Designing a minibinder against a fungal redoxin domain

The binder covers a surface of the target made from a short helical turn, the strand just before it, an extended loop near the C-terminus and the edge of another helix. This patch mixes exposed nonpolar side chains with charged groups and backbone atoms available for hydrogen bonding. The target is a redoxin domain-containing protein from the leotiomyceta fungi, and the binder is a helical protein of 70 residues.

Target sequence: MVKVGDNIPSIELQEKEPGNNVDLSKELGSGLIIGVPAAFSPTCSDSHIPGYVSHPKIKNAGKVFVVSVNDPFVMNAWGKSLDQDKSSGVRFLADPAGKFTRALDLEFDAAPLLGTNRSKRYAIVVENGKVKSVHVEPDNIGVSVSAADKVLG

Starting binder: SDDEALRFFERQYDQFQRRGGTESGYDELIHMLRIFARRADGGNSRRFRRMERKFERARRRYRRRERRRQ

Predicted starting complex, target first:
Amino acid sequence: MVKVGDNIPSIELQEKEPGNNVDLSKELGSGLIIGVPAAFSPTCSDSHIPGYVSHPKIKNAGKVFVVSVNDPFVMNAWGKSLDQDKSSGVRFLADPAGKFTRALDLEFDAAPLLGTNRSKRYAIVVENGKVKSVHVEPDNIGVSVSAADKVLG
Amino acid sequence: SDDEALRFFERQYDQFQRRGGTESGYDELIHMLRIFARRADGGNSRRFRRMERKFERARRRYRRRERRRQ
Repeated sequence: MVKVGDNIPSIELQEKEPGNNVDLSKELGSGLIIGVPAAFSPTCSDSHIPGYVSHPKIKNAGKVFVVSVNDPFVMNAWGKSLDQDKSSGVRFLADPAGKFTRALDLEFDAAPLLGTNRSKRYAIVVENGKVKSVHVEPDNIGVSVSAADKVLG
Repeated sequence: SDDEALRFFERQYDQFQRRGGTESGYDELIHMLRIFARRADGGNSRRFRRMERKFERARRRYRRRERRRQ
């Protein structure tokens, strides 16, 4: 499992459409990576991610990325549904093959319900290009330690 | 299959008991179990409903613990 002091994996994620690649190891000096089990799922859409998008400290949190094992068309539509005017600055990235999530060792087997492995719910604080803190949900799917208020204060 | 789904829910129940759950985690799994129970035939529907009741009891215990902390 990813731990404090680790480098961010140099694995491309997709933004908006295939071919628009983003490498978080190159994007993040300081900021947040927020992983979720599924775009458009109730908890992700109603509680977890709106907490970050509307948080008073979000614009001062550095670069903020939401990652899910989904395709980039889904992630783009989901991001628009949660942040229509893009005022928060939060960016929504797809990990369609799950490679980034697997490199962090944050997958869990959701295949019986969702057809494939998915990401555990987590928040990673990045500082100086390295992992500063890791907040992984103990039940993989609920919102507690990874909530915006817990991570941003 | 229903058997695979039941094993998945059993693994999640064990993980919730071992590592702890969250209010929203219980809510999501109970919701999913209700869907599976409505779609399944006969005996499997009863198996999903039994698992749903296990999660509901665990959620009540979790809620009682949370109230005592307040």

Nothing here has been tested at the bench: all structures and all effects on binding are computed. Each variant is built on the best design so far, called the reference, and compared with it. Swaps always refer to the binder.

Variant 1. For the binder carrying F8L/F36W, predicted association with the target is strongly disfavored relative to the reference. In the starting design, Phe8 of the binder's first helix rests on the target's Pro112 and Leu113, and Phe36 of the second helix also meets Leu113. The variant cannot be placed reliably. Shrinking one side chain and enlarging the other may spoil the fit around Leu113, but their effects cannot be separated.

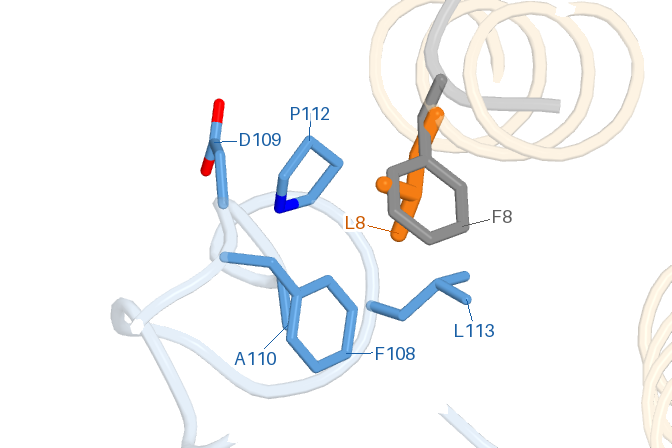
The F8L swap beside target Phe108, Asp109, Pro112 and Leu113, with the old side chain gray, the new one orange and target residues blue. Dashes in these pictures mark polar contacts in a single prediction; the text follows the consensus of the predictions, so the two can differ.

Variant 2. The model says Q12S/T22K greatly weakens the interface. Binder Gln12 only grazes the target, but Thr22, in the loop between the first two helices, hydrogen-bonds to target Asp139 through both backbone and side chain and lies against Ser144. No dependable pose emerges. Lysine complements aspartate in charge, yet probably cannot reproduce threonine's short-range geometry; Q12S may also contribute.

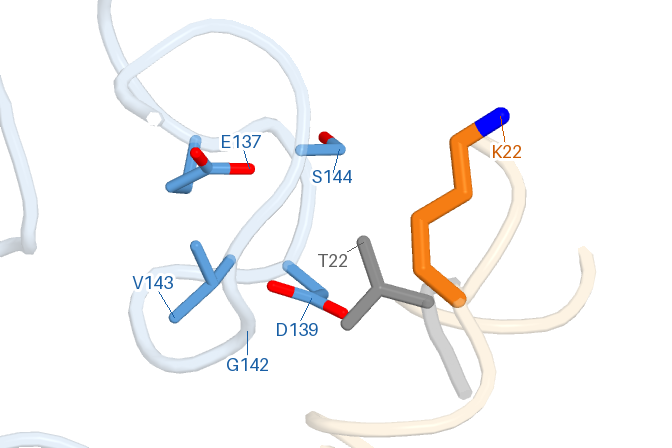
T22K near target Glu137, Asp139 and Ser144.

Variant 3. In the R19Y variant, the binder's predicted hold is much weaker. Binder Arg19, late in the first helix, sits close to the target's Lys120, so removing its positive charge might seem helpful. The tyrosine variant has no reliable placement, however. The old contacts do not explain this, though a rigid ring may be hard to accommodate here.

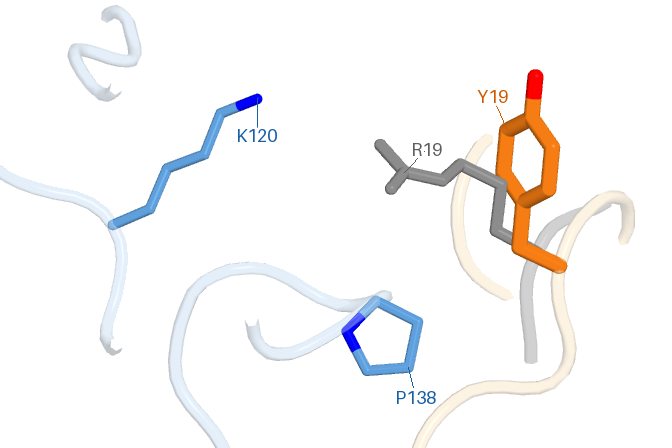
R19Y with target Lys120 and Pro138.

Variant 4. In silico, F8R should lower affinity sharply. This swap stands alone, so the loss belongs to binder position 8. The phenyl ring that covered target Pro112 and Leu113 becomes a flexible, charged chain, and the binding geometry turns uncertain. Arginine presumably makes a poor cover for this nonpolar patch.

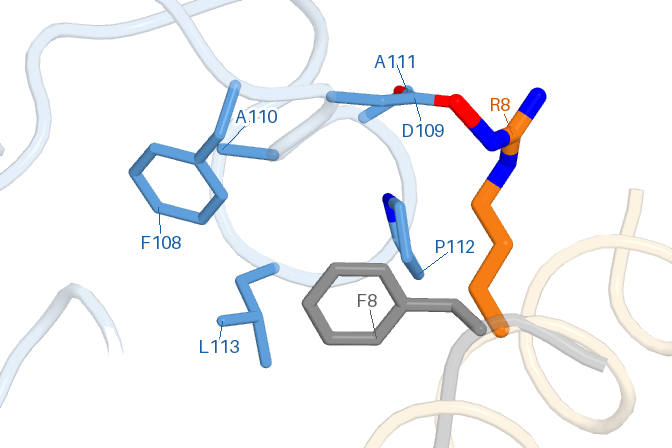
F8R among target Phe108, Asp109, Pro112 and Leu113.

Variant 5. Bearing F9L/Q15L/E28R, the binder is predicted to bind far less strongly. In the reference, its Phe9 contacts target Leu113, Gln15 hydrogen-bonds to Asn140 and the Pro138 backbone, and Glu28 on the second helix hydrogen-bonds to Thr43. With all three altered and no trustworthy pose, the loss cannot be assigned to any one swap.

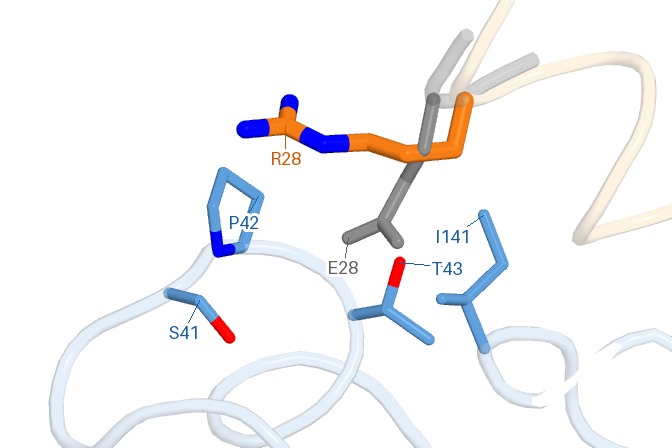
E28R near target Pro42, Thr43 and Ile141.

Variant 6. F8Y/G20N leaves the modelled hold looser than that of the reference. Tyrosine keeps the ring that faces target Pro112 and Leu113 but adds a hydroxyl, which is costly to bury without a partner. Binder Gly20 skims Pro138 and Asp139 from the loop, where a side chain could restrict the turn. Either might matter, as the variant's position is unresolved.

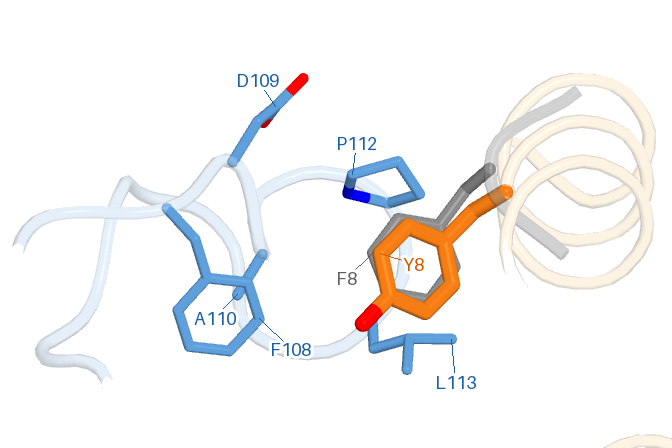
F8Y beside target Asp109, Pro112 and Leu113.

Variant 7. With A5V, computed association is favored over the reference. Ala5, early in the binder's first helix, hardly reaches target Pro112, whereas valine packs against it. The two added methyl groups probably fill spare room at the edge of the nonpolar patch. Although binder Phe36 loses its packing on Leu113, A5V is carried forward.

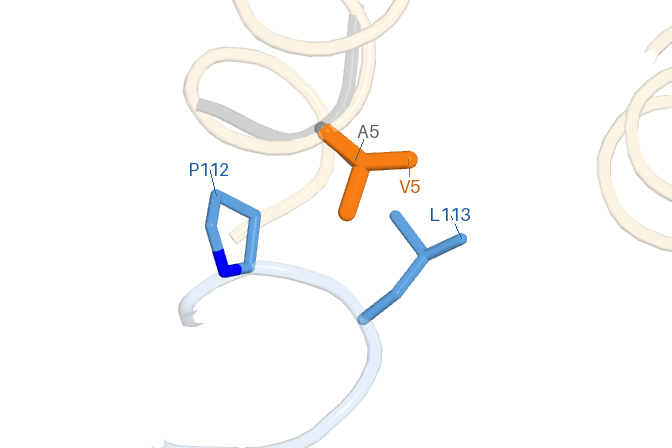
A5V next to target Pro112 and Leu113.

Variant 8. According to the model, E4M/E28H weakens the interface substantially. Binder Glu4 only brushes target Pro112, while Glu28 accepts a hydrogen bond from Thr43. No credible pose is found. Both replacements of Glu28 have now accompanied large losses, suggesting that its carboxylate matters, although neither was made alone.

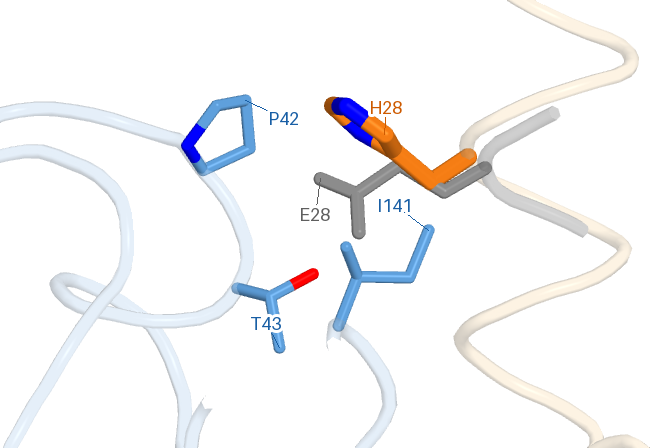
E28H near target Pro42, Thr43 and Ile141.

Variant 9. In the Q12N/S24D variant, the hold is expected to be weaker. Binder Gln12 lightly touches target Phe108, Asp139 and Asn140, and Ser24, at the start of the second helix, hydrogen-bonds to the Val143 backbone. The new arrangement is uncertain. Aspartate cannot donate a hydrogen bond as serine can, which may be the cause, but the shorter residue at 12 could share responsibility.

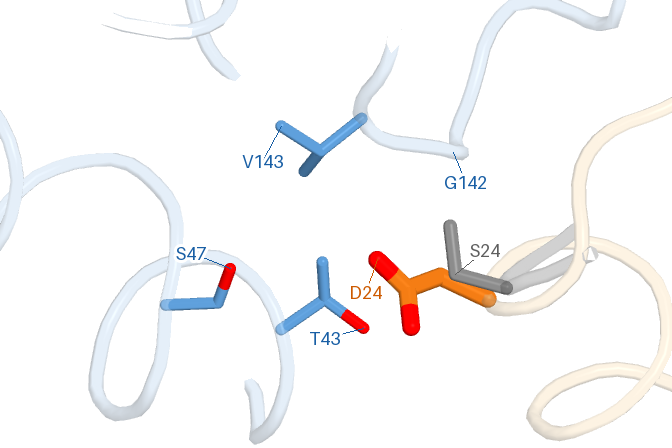
S24D with target Thr43, Gly142 and Val143.

Variant 10. In silico, Q15T/F36Y should raise affinity. Binder Thr15 gives up glutamine's hydrogen bonds to target Pro138 and Asn140, and Tyr36 touches Leu113 as faintly as phenylalanine did. The gains appear elsewhere on the first helix: Glu4 now packs against target Pro112, Val5 against Leu113 and Phe8 against Asp109. The helix may be settling closer, so two lost hydrogen bonds need not mean a poorer interface. Both swaps join the reference.

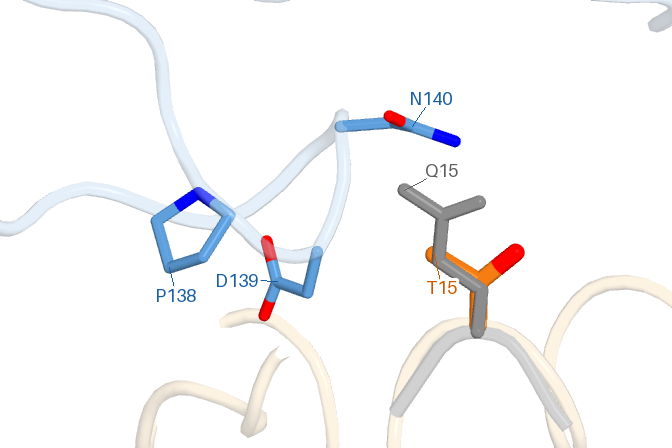
Q15T facing target Pro138, Asp139 and Asn140.

Variant 11. Bearing E4A/R19N, the binder is modelled to bind more strongly. Its Ala4 preserves the contact with target Pro112. Asn19 stays against Pro138, adds a hydrogen bond to that residue's backbone and removes the positive charge near Lys120; binder Thr15 also gains contact with Asp139. Since tyrosine removed the same charge and fared badly, a compact hydrogen-bond donor is the likelier advantage, though E4A may help too. Both are kept.

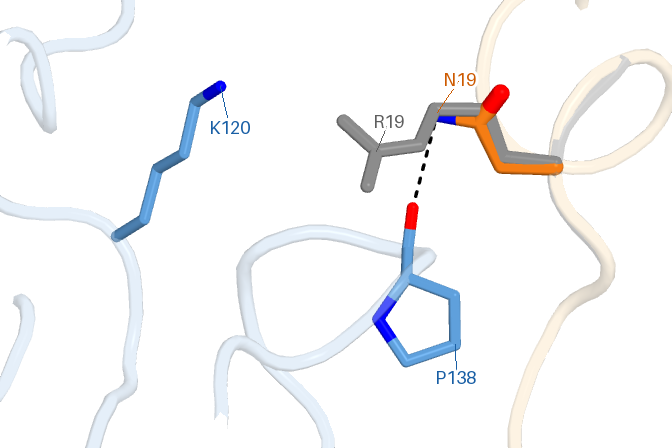
R19N with target Lys120 and Pro138.

Variant 12. Q12M/G42P leaves the predicted hold tighter. Where Gln12 merely skirted the target, the binder's Met12 reaches Phe108 and Ile141. A long, flexible nonpolar chain suits these neighbors, and the shorter, polar serine and asparagine both appeared in poorer variants. Position 42, in the binder's third helix, makes no lasting target contact before or after, although an indirect effect is possible. The pair is carried forward.

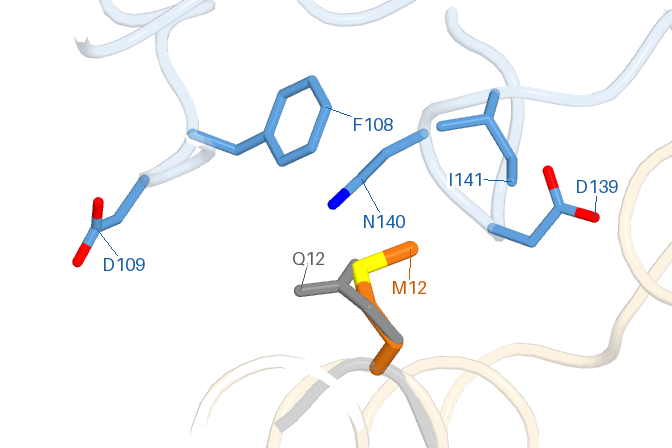
Q12M among target Phe108, Asp109, Asn140 and Ile141.

Variant 13. For the binder carrying S1G/F16S/S24T, modelled association is favored over the reference. Its first residue stays clear of the target, and Thr24 retains serine's hydrogen bond to the Val143 backbone. Ser16 abandons the packing that phenylalanine made on target Asp139 and Ile141, and Thr15 loses its packing on Asp139 too. These contacts do not account for the gain, but they show that the ring at 16 is dispensable in this setting. All three swaps are kept.

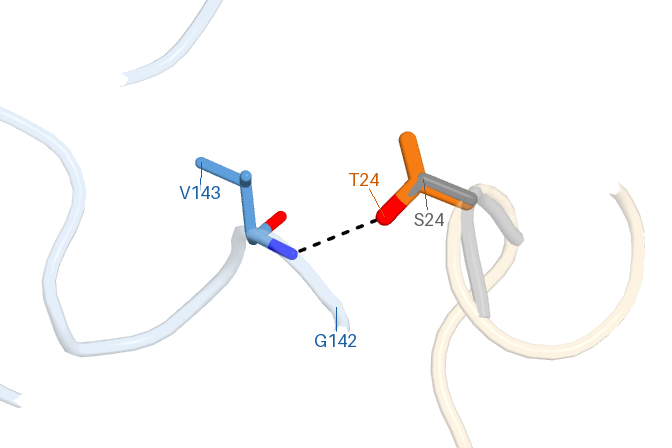
S24T beside target Gly142 and Val143.

Variant 14. The model says F8L/G21R/G25Y severely weakens the interface. By now binder Phe8 spans target Phe108, Asp109, Ala110, Pro112 and Leu113, a surface that leucine would probably cover less fully. Gly21 in the binder's loop and Gly25 in its second helix both lie near target Asp139, where large side chains could crowd the approach. With no reliable pose, these explanations remain tentative.

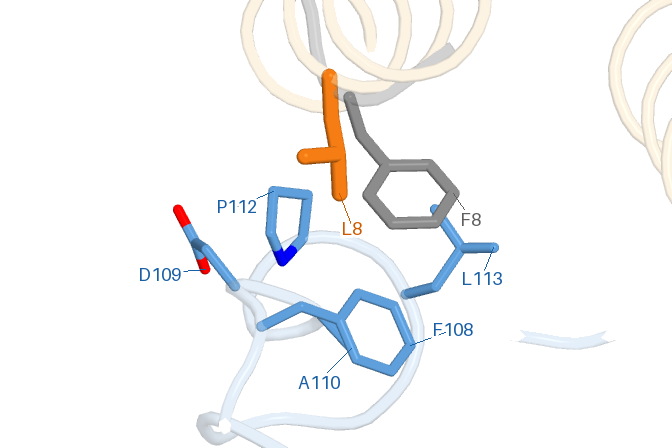
F8L laid onto the earlier design's pose, with target Phe108, Asp109, Ala110, Pro112 and Leu113.

Variant 15. In the N19I/T22W variant, the computed hold is far weaker, and the placement is doubtful. Isoleucine lacks the amide with which binder Asn19 bonds to the target's Pro138 backbone. Tryptophan puts a large ring system where Thr22 nestles among Pro138, Asp139, Gly142 and Ser144. Both swaps remove a compact polar group from the same target loop, and either could be responsible.

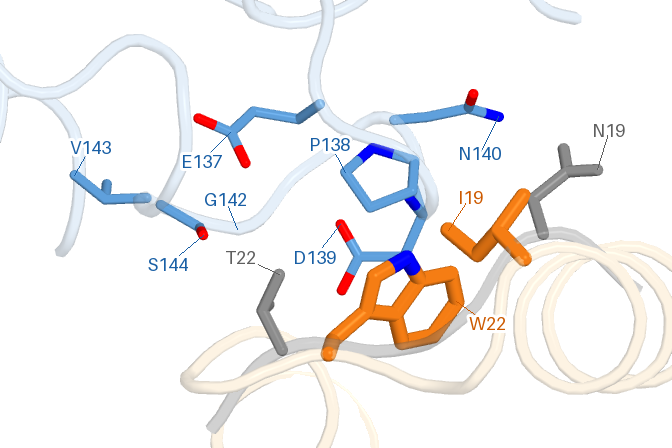
T22W and N19I laid onto the earlier design's pose, near target Pro138, Asp139, Gly142 and Ser144.

Variant 16. In silico, R11F/G20A/G21R should lower affinity markedly. Arg11, on the binder's first helix, lies against target Asp109, forms a salt bridge with it and hydrogen-bonds to its backbone. Phenylalanine can supply neither polar interaction. The variant has no well-defined pose, and the loss of two loop glycines beside target Asp139 may also contribute.

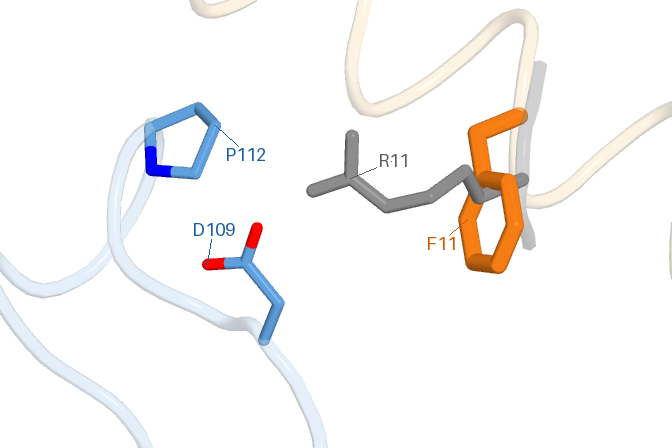
R11F near target Asp109 and Pro112.

Variant 17. Bearing F9L, the binder is predicted to bind less strongly. Phe9 of its first helix reaches target Leu113, but Leu9 makes no sustained contact, and binder Arg11 also loses its packing against Asp109. Leucine is nonpolar but apparently too short here. The loss is smaller than in variant 5, hinting that the other swaps there added to the damage.

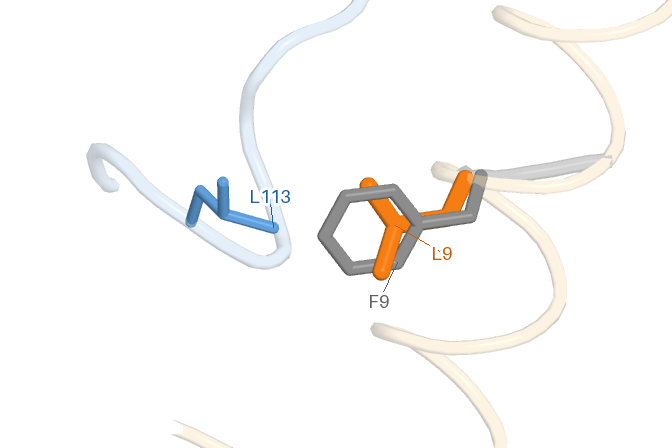
F9L with target Leu113.

The best design overall is variant 13, which carries S1G/E4A/A5V/Q12M/Q15T/F16S/R19N/S24T/F36Y/G42P. It is predicted to bind far better than the starting design, and its interface is modelled with confidence.

Final binder: GDDAVLRFFERMYDTSQRNGGTETGYDELIHMLRIYARRADPGNSRRFRRMERKFERARRRYRRRERRRQ

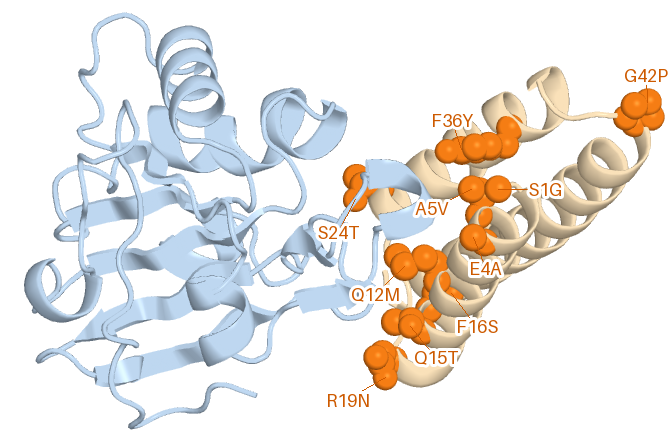
The whole final complex, with the target pale blue, the binder pale orange and side chains that differ from the start as orange spheres.

The predictions favor close nonpolar cover over the target's Pro112 and Leu113. Binder Phe8 and Phe9 supply the rings, Ala4 and Val5 fit the edge, and Met32 and Tyr36 approach from the second helix. Nearby, Met12 bridges target Phe108 and Ile141, with binder Leu29 also on Ile141. Single swaps support valine at 5 and phenylalanine at 8 and 9; the other preferences rest on combined swaps or contacts alone.

Around this patch, the predictions favor well-placed polar groups: binder Arg11 for target Asp109, Glu28 for Thr43, and compact hydrogen-bonding side chains at 19, 22 and 24 for Pro138, Asp139 and Val143. They argue against charge at 8, a shorter side chain at 9 and tyrosine at 19. More tentatively, they discourage bulk at 22, aspartate at 24, replacing Arg11 or Glu28, and adding side chains to the glycines at 20, 21 and 25.